# Mutating a helical minibinder against a DUF2251 domain

The starting design was a 72-residue minibinder with two main helices, and modelling could not place it reliably on its target, a DUF2251 domain-containing protein from Pseudomonadota.

Target sequence: MNEIFESAVRSAGDLAGVFEYDGETGYFYLYEVDADSGDKIADVIWIFSGQPDFSQSDVSVRWDSSQRTVGLLIGTVLWAAFDPGSKQKFGGDYRSDGAPNIPNEVICQFTHRQ

Starting binder: NLEAELKVLEDLREDFIRRFEKRLERVRRAVEESGSPEDAERLERLEKVYDRMVKMPDEKIEDVKEEIAAQQ

A model of the two together, with the target as the first chain:
């Protein structure tokens, strides 16, 4: 059993970040709650394929303190993010021996315990 | 807001079911066309994954319902 599901709804209730790993592929989605009909998935970031070196308990999905950016964290490291207001997305391509390709200004938005 | 979160989780569950059933249908057609033992094994694994994945939003939904009840 290595499937993973994590989500975080923005405080306004209008958007959610969702990570799904189905045993083969992990994707991070931006989900649009208020879409009237049709496709509620607004965007997607491929994270990895195959077997991860992490588990459900290592994964979190969080909105930053300003509720502007939603991120996927593996351990304590931000690996993907959406900024819906600017329609930008960052990161993906998880590697156990690598570092995420995310600008420092985005990473700083997810500083804990401030 | 917990009630908004519950509503979103329920919508995500329905959306996941729809998306994964479409994926299973595509794989079933591939098995019919190829007849490959490898494709048939993949289909069997995906069907088992589907059964487990459908239940994962339920765990979060139950956690949120418990938290709502605790605020009473």
């Amino acid at each position: 059993m290595n499937e993973i599901f994590e989500s975080a709804v923005r405080s306004a209730g209008d958007l959610a970040g969702v990570f799904e790993y189905d045993g083969e592929t992990g994707y991070f989605y931006l989900y649009e709650v208020d879409a009237d009909s049709g496709d509620k998935i607004a965007d997607v970031i491929w994270i990895f394929s195959g077997q991860p070196d992490f588990s459900q308990s290592d994964v979190s999905v969080r909105w930053d303190s300003s509720q502007r950016t939603v991120g996927l964290l593996i351990g304590t490291v931000l690996w993907a993010a959406f900024d819906p207001g600017s329609k930008q997305k960052f990161g993906g391509d998880y590697r156990s021996d690598g570092a995420p390709n995310i600008p420092n200004e985005v990473i700083c938005q997810f500083t804990h315990r401030q | 807001n917990l009630e908004a979160e519950l509503k979103v989780l329920e919508d995500l569950r329905e959306d996941f079911i729809r998306r994964f059933e479409k994926r299973l249908e595509r794989v079933r057609r591939a098995v019919e066309e190829s007849g490959s033992p490898e494709d048939a094994e993949r289909l069997e694994r995906l069907e088992k994954v589907y059964d487990r994945m459908v239940k994962m939003p339920d765990e979060k939904i139950e956690d949120v319902k418990e938290e709502i009840a605790a605020q009473q």

Every structure here, and every gain, loss or tie, is a computed estimate rather than a measurement. Each variant was compared with the baseline, meaning the best design up to that point. Residues belong to the binder unless identified as the target's.

## K60->S

K60, in helix 2, had no contacts that could be assigned in the starting design. The predicted effect of serine on binding was unfavorable. The variant's position remained uncertain too, leaving no structural explanation, and lysine stayed.

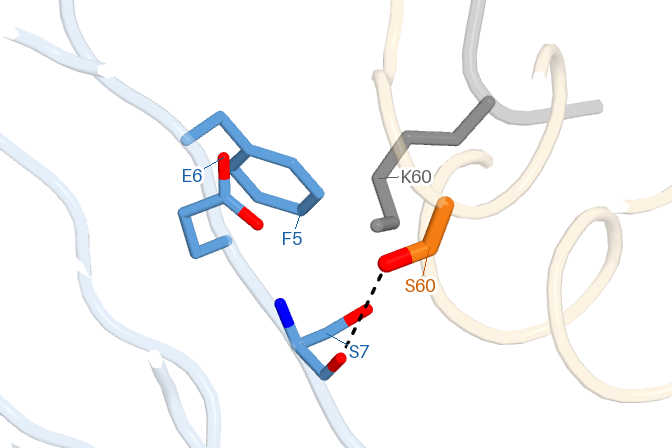
K60->S near target F5, E6 and S7, with the old side chain gray, the new one orange and target residues blue. In every panel, a dashed line is a polar contact in that particular model; the text follows the consensus of the predictions, so the two can differ.

## E5->D/L12->P/K60->A

This variant changed E5 and L12 in helix 1 along with K60, none of which had known partners. Predicted affinity slipped, again without a dependable pose. Proline tends to disrupt helices, but the loss could not be pinned on any one mutation.

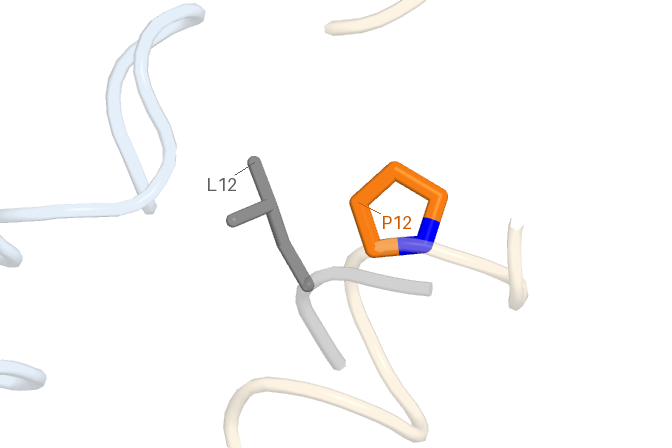
L12->P, with the old binder overlaid on the new pose and no target residue near enough to draw.

## D11->Y

D11 lay in helix 1, its contacts likewise unknown. Tyrosine left predicted binding about level with the baseline. The new ring rested against target Y31 and K40, but that brought no net advantage, so it was not kept.

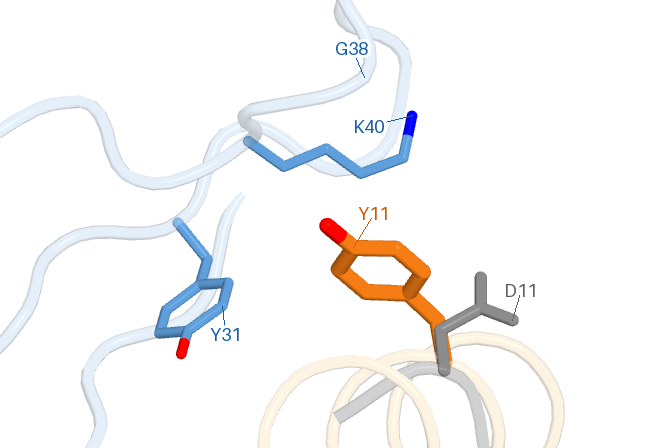
D11->Y beside target Y31, G38 and K40.

## K60->M

Methionine kept much of the reach of K60, whose partners were still undefined, while removing its charge. Predicted recognition of the target was poorer, and the placement stayed unresolved. Since serine had also lost ground, the positive charge may have mattered more than length.

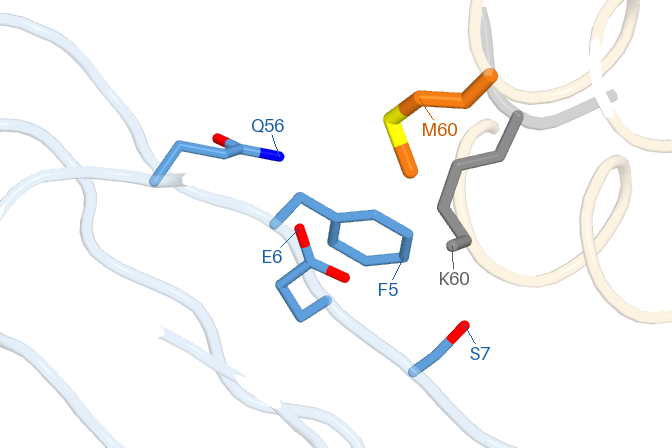
K60->M with target F5, E6, S7 and Q56.

## F16->P

F16 sat in the middle of helix 1, with no established contacts. Modelled binding deteriorated with proline, and no trustworthy pose emerged. Losing a large aromatic group and a helical backbone hydrogen bond could both have contributed.

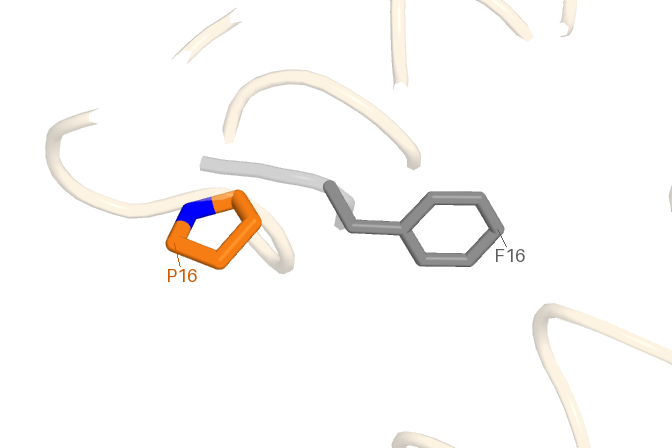
F16->P, with the old binder superposed on the new pose and no target residue within drawing range.

## E5->R

This mutation reversed the charge of E5, near the start of helix 1 and without identifiable partners. The computed effect was unfavorable. Neither design docked convincingly, so contacts offered no reason, and the starting design remained the baseline.

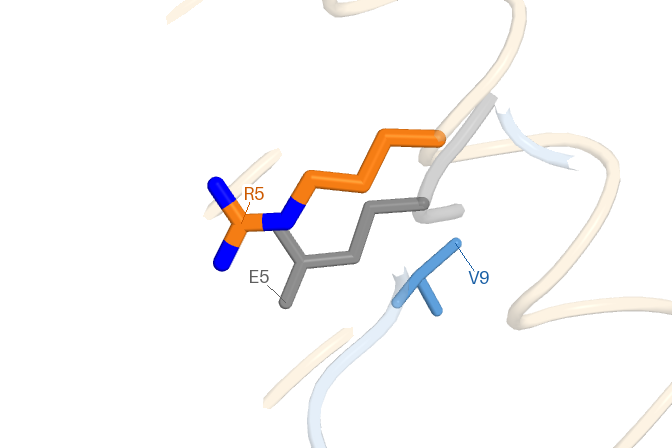
E5->R near target V9.

## V49->S

V49 was a hydrophobic helix 2 residue whose contacts could not be read. With serine there, predicted affinity climbed, and the variant became the baseline.

The complex now had a credible pose. S49 lay against target E3 and hydrogen-bonded both to it and to the backbone of target D22. A small hydroxyl probably suited these acidic loops better than valine, whose side chain cannot form hydrogen bonds.

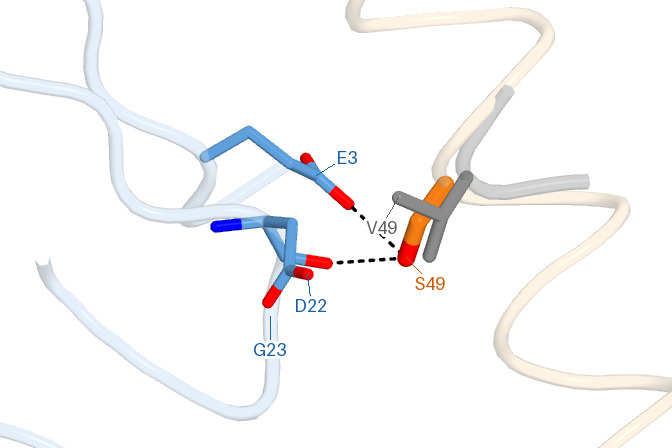
V49->S among target E3, D22 and G23.

## R19->L

R19, in helix 1, formed a salt bridge with target E20 and leaned on target I41. Leucine gave a large predicted improvement over the baseline and was carried forward.

L19 contacted target Y29 and I41, while F16 gained packing against V18, Y29 and Y31 on the target's strands. Some contacts disappeared: L12 with target V18, L46 with target E24, and the R52 salt bridge to target E3. Leucine likely let the helix settle onto the hydrophobic patch, which seemed to be worth more than arginine's ion pair.

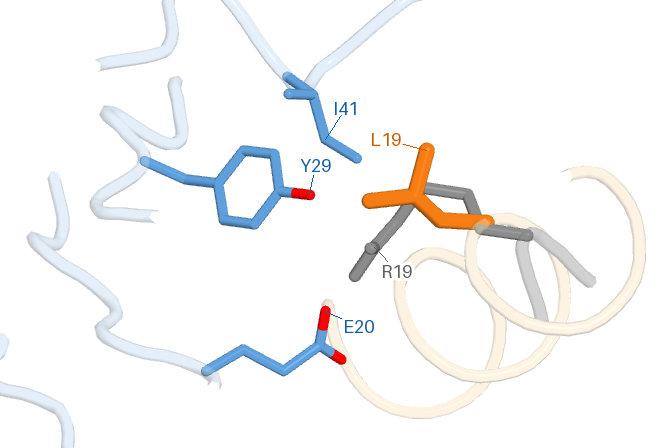
R19->L with target E20, Y29 and I41.

## R42->E

R42, in helix 2, lay along target E24 and formed a salt bridge with it. In the glutamate variant, predicted recognition was poorer. E42 still touched target E24, putting two negative charges together, so repulsion was the likely cost. L46 regained contact with that same residue, but K60 lost a salt bridge to target E6. Arginine stayed.

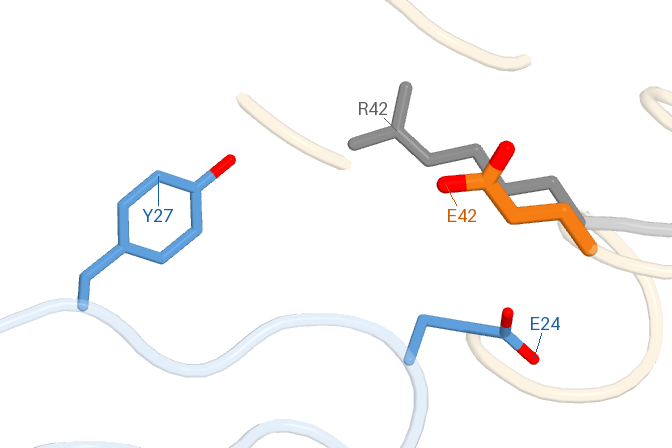
R42->E next to target E24 and Y27.

## A4->I

A4, at the beginning of helix 1, made no consistent contact with the target. Predicted binding improved with isoleucine, which joined the baseline. The larger side chain only grazed target V9, S11 and G13. It may have added a little hydrophobic cover at the interface edge, though such light contact explained the gain only weakly.

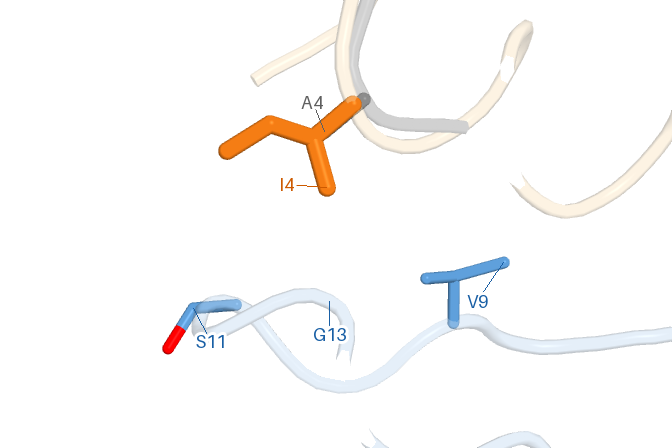
A4->I near target V9, S11 and G13.

## L9->R/F16->L/R45->K

In helix 1, L9 brushed target S7, and F16 nestled among target F5, V18, Y29, Y31 and I41. In helix 2, R45 paired with target E24. Changing all three had a strongly unfavorable predicted effect, and the binder lost its defined placement. Shrinking the well-embedded F16 was a plausible cause, but the other mutations could have contributed.

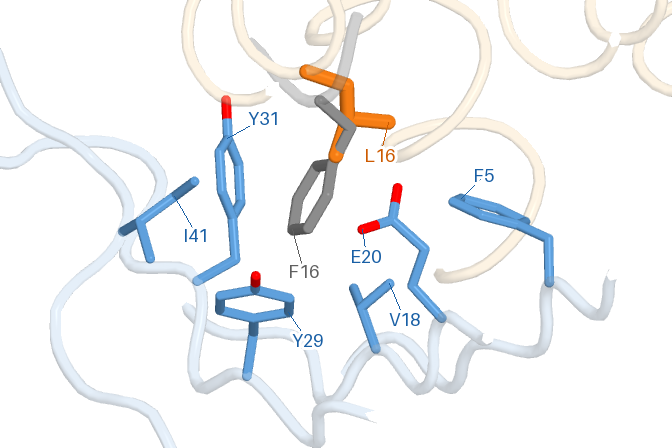
F16->L with target F5, V18, E20, Y29, Y31 and I41, the variant overlaid on the earlier design's pose.

## E66->Q

E66, late in helix 2, had no persistent target partner. With glutamine, predicted affinity was preserved. Q66 also stayed clear of the target, which probably explained why the charge made little difference. The baseline was unchanged.

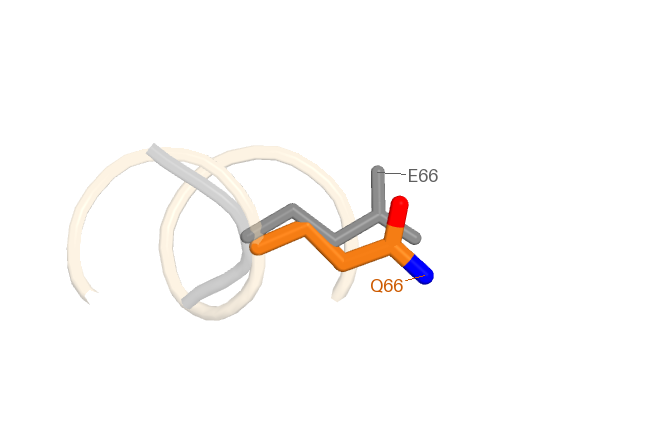
E66->Q, with no target residue close enough to show.

## L19->R

This mutation restored the original arginine where L19 rested on target Y29. The prediction was a large regression from the baseline.

R19 recovered its contacts with target E20 and I41. Elsewhere, D11 paired with target K40, L12 met target V18 and M53 met target Y21. However, F16 came off target V18, E5 off target V9 and V8 off target G13. Both directions of the swap therefore favored leucine, apparently because it seated helix 1 better, and it was retained.

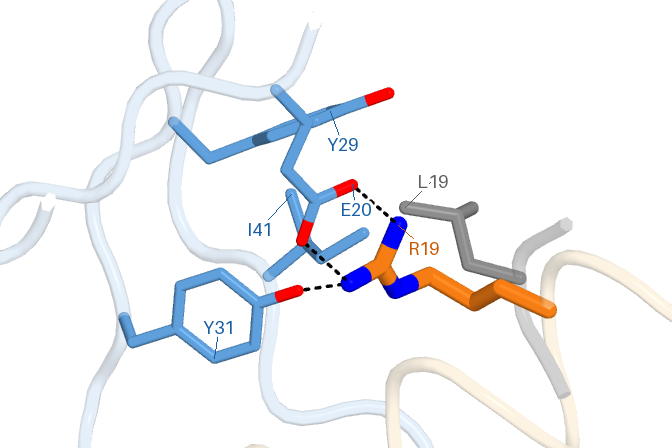
L19->R with target E20, Y29, Y31 and I41.

## D11->L/K48->Q/P57->V

D11 hydrogen-bonded to target Y31 through its backbone. In helix 2, K48 had no regular target contact and P57 sat against target F5. Predicted recognition was better in this variant, and all three mutations entered the baseline.

L11 kept the backbone bond and added packing on target Y31, V57 still met target F5, and Q48 stayed off the interface. I4 settled against target V9, L12 reached target F5, and K7 paired with target D34. Meanwhile E5, V8 and F16 lost their contacts with target V9, G13 and Y31, respectively.

Extra nonpolar contact or removal of a helix proline might have helped, but no mutation was isolated. Tyrosine at position 11 had also touched target Y31 without a gain, albeit in an earlier background.

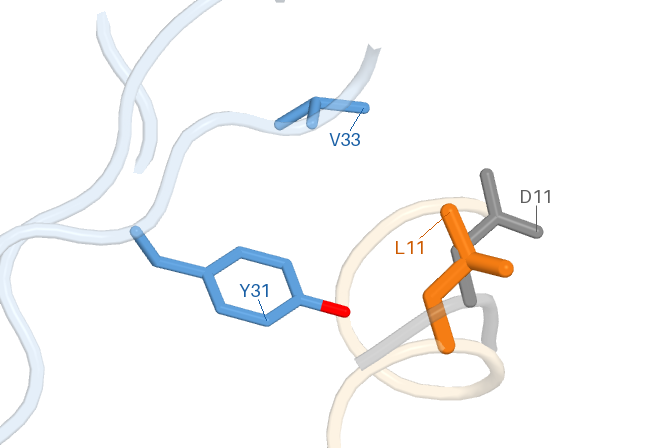
D11->L beside target Y31 and V33.

## F20->L

The ring of F20, in helix 1, lay against target E20. Modelled binding deteriorated with leucine, and the mutation was dropped.

L20 made no lasting target contact, suggesting that it lacked the reach or flat surface needed. Further along the helix, V8 gained contacts with target G13 and Y31, and L12 a backbone bond to target Y31, but the recently gained I4, K7 and L12 interactions vanished.

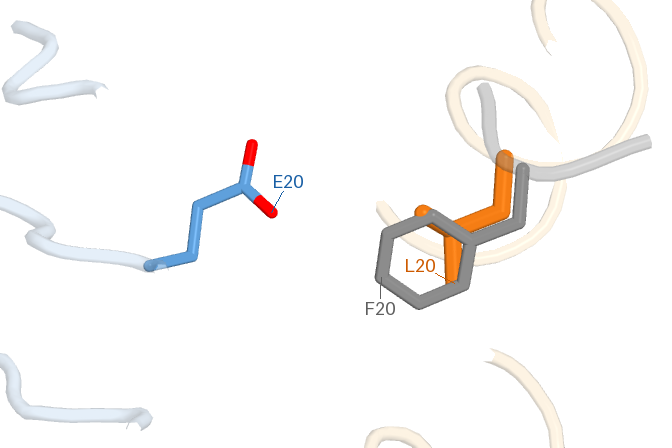
F20->L next to target E20.

## L12->R

L12 fitted among F5, V18 and Y31 on the target's strands. Arginine's predicted effect was strongly unfavorable, and the complex no longer had a reliable arrangement. A long, charged side chain was probably hard to accommodate in this hydrophobic patch, so leucine stayed.

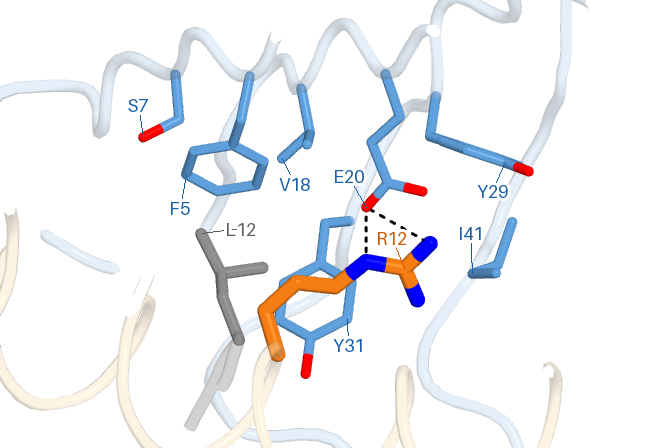
L12->R with target F5, S7, V18, E20, Y29, Y31 and I41.

## K7->V/F16->W/K60->N

K7 formed a salt bridge with target D34, and F16 contacted target F5, V18, E20 and Y29. K60 paired with target E6 and hydrogen-bonded to the backbone of target F5. With all three replaced, predicted affinity slipped, and the baseline stood.

Neither V7 nor N60 engaged the target steadily. W16 kept target F5 and E20, adding a hydrogen bond to the latter, but left target V18 and Y29. Other contacts shifted, including loss of the Y50 hydrogen bond to target D22. The missing salt bridges, a poorer aromatic fit, or both could have been responsible.

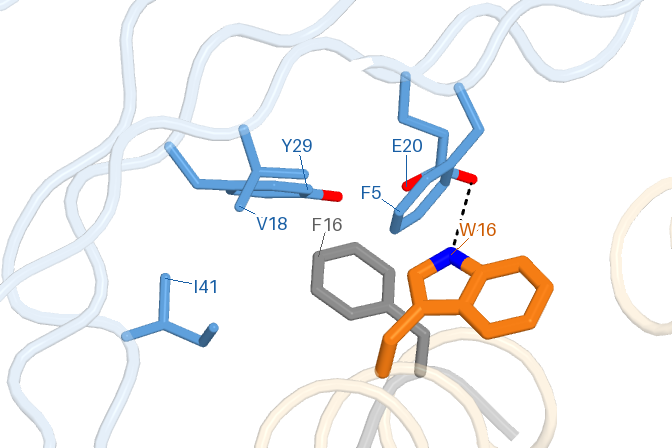
F16->W among target F5, V18, E20, Y29 and I41.

## L12->Q/Y50->T/R52->Y

L12 occupied the patch at target F5, V18 and Y31. In helix 2, Y50 touched and hydrogen-bonded to target D22, while R52 paired with target E3. This variant was predicted to fall far below the baseline and could not be positioned with confidence. A polar residue at position 12 echoed the arginine result, although the two helix 2 changes prevented assigning blame.

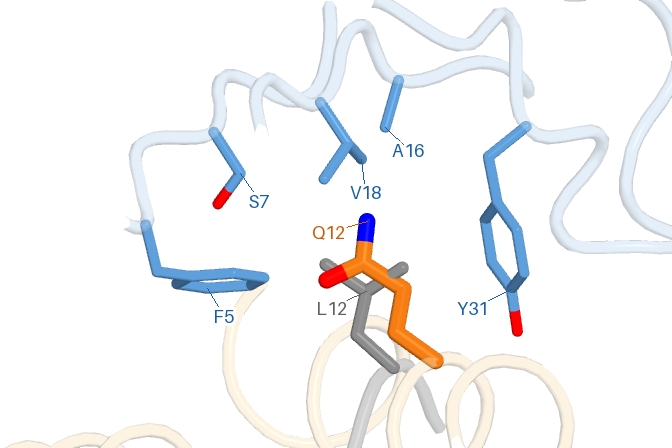
L12->Q with target F5, S7, A16, V18 and Y31.

## What this target wants from a binder

The best design combined A4->I/D11->L/R19->L/K48->Q/V49->S/P57->V. It had a confidently modelled interface and far better predicted binding than the start.

Final binder: NLEIELKVLELLREDFIRLFEKRLERVRRAVEESGSPEDAERLERLEQSYDRMVKMVDEKIEDVKEEIAAQQ

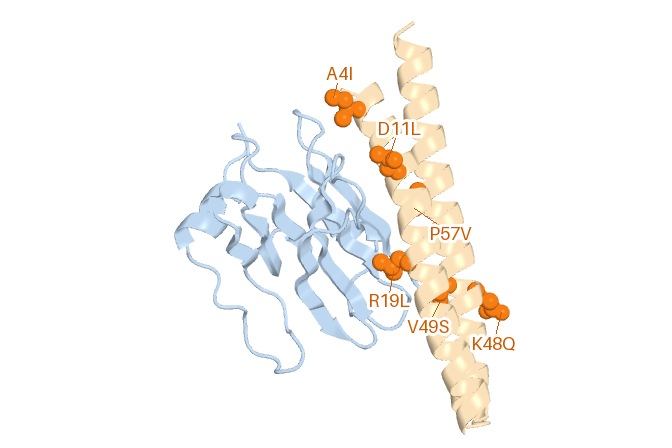
The final complex, with the target pale blue, the binder pale orange and side chains that differ from the start as orange spheres.

The predictions favored hydrophobic side chains over the target's strands. L12 and F16 formed the center, together covering target F5, V18, Y29 and Y31, with support from I4, V8, L11, M53, M56 and V57. Position 20 did better with phenylalanine than leucine. Position 19 strongly preferred leucine to arginine, although L19 had no steady target contact in the final model, so its benefit may have been partly indirect.

Around that center, the models favored positive charges and hydrogen-bond donors facing the target's acidic residues. K7 paired with target D34, R23 with target E20 and D22, R42 and R45 with target E24, R52 with target E3, and K60 with target E6. Of these, only R42 and K60 were mutated alone. A small hydroxyl suited position 49, between target E3 and D22, while Y50 bonded to target D22 and D15 to target Y31.

The predictions argued against arginine at positions 12 or 19, a negative charge facing target E24, removing the lysine at 60, and proline in helix 1. Leucine and tryptophan at 16 appeared only in losing combinations, leaving phenylalanine the best-supported choice. An added salt bridge did not guarantee better predicted binding, particularly when hydrophobic packing was disturbed along with it.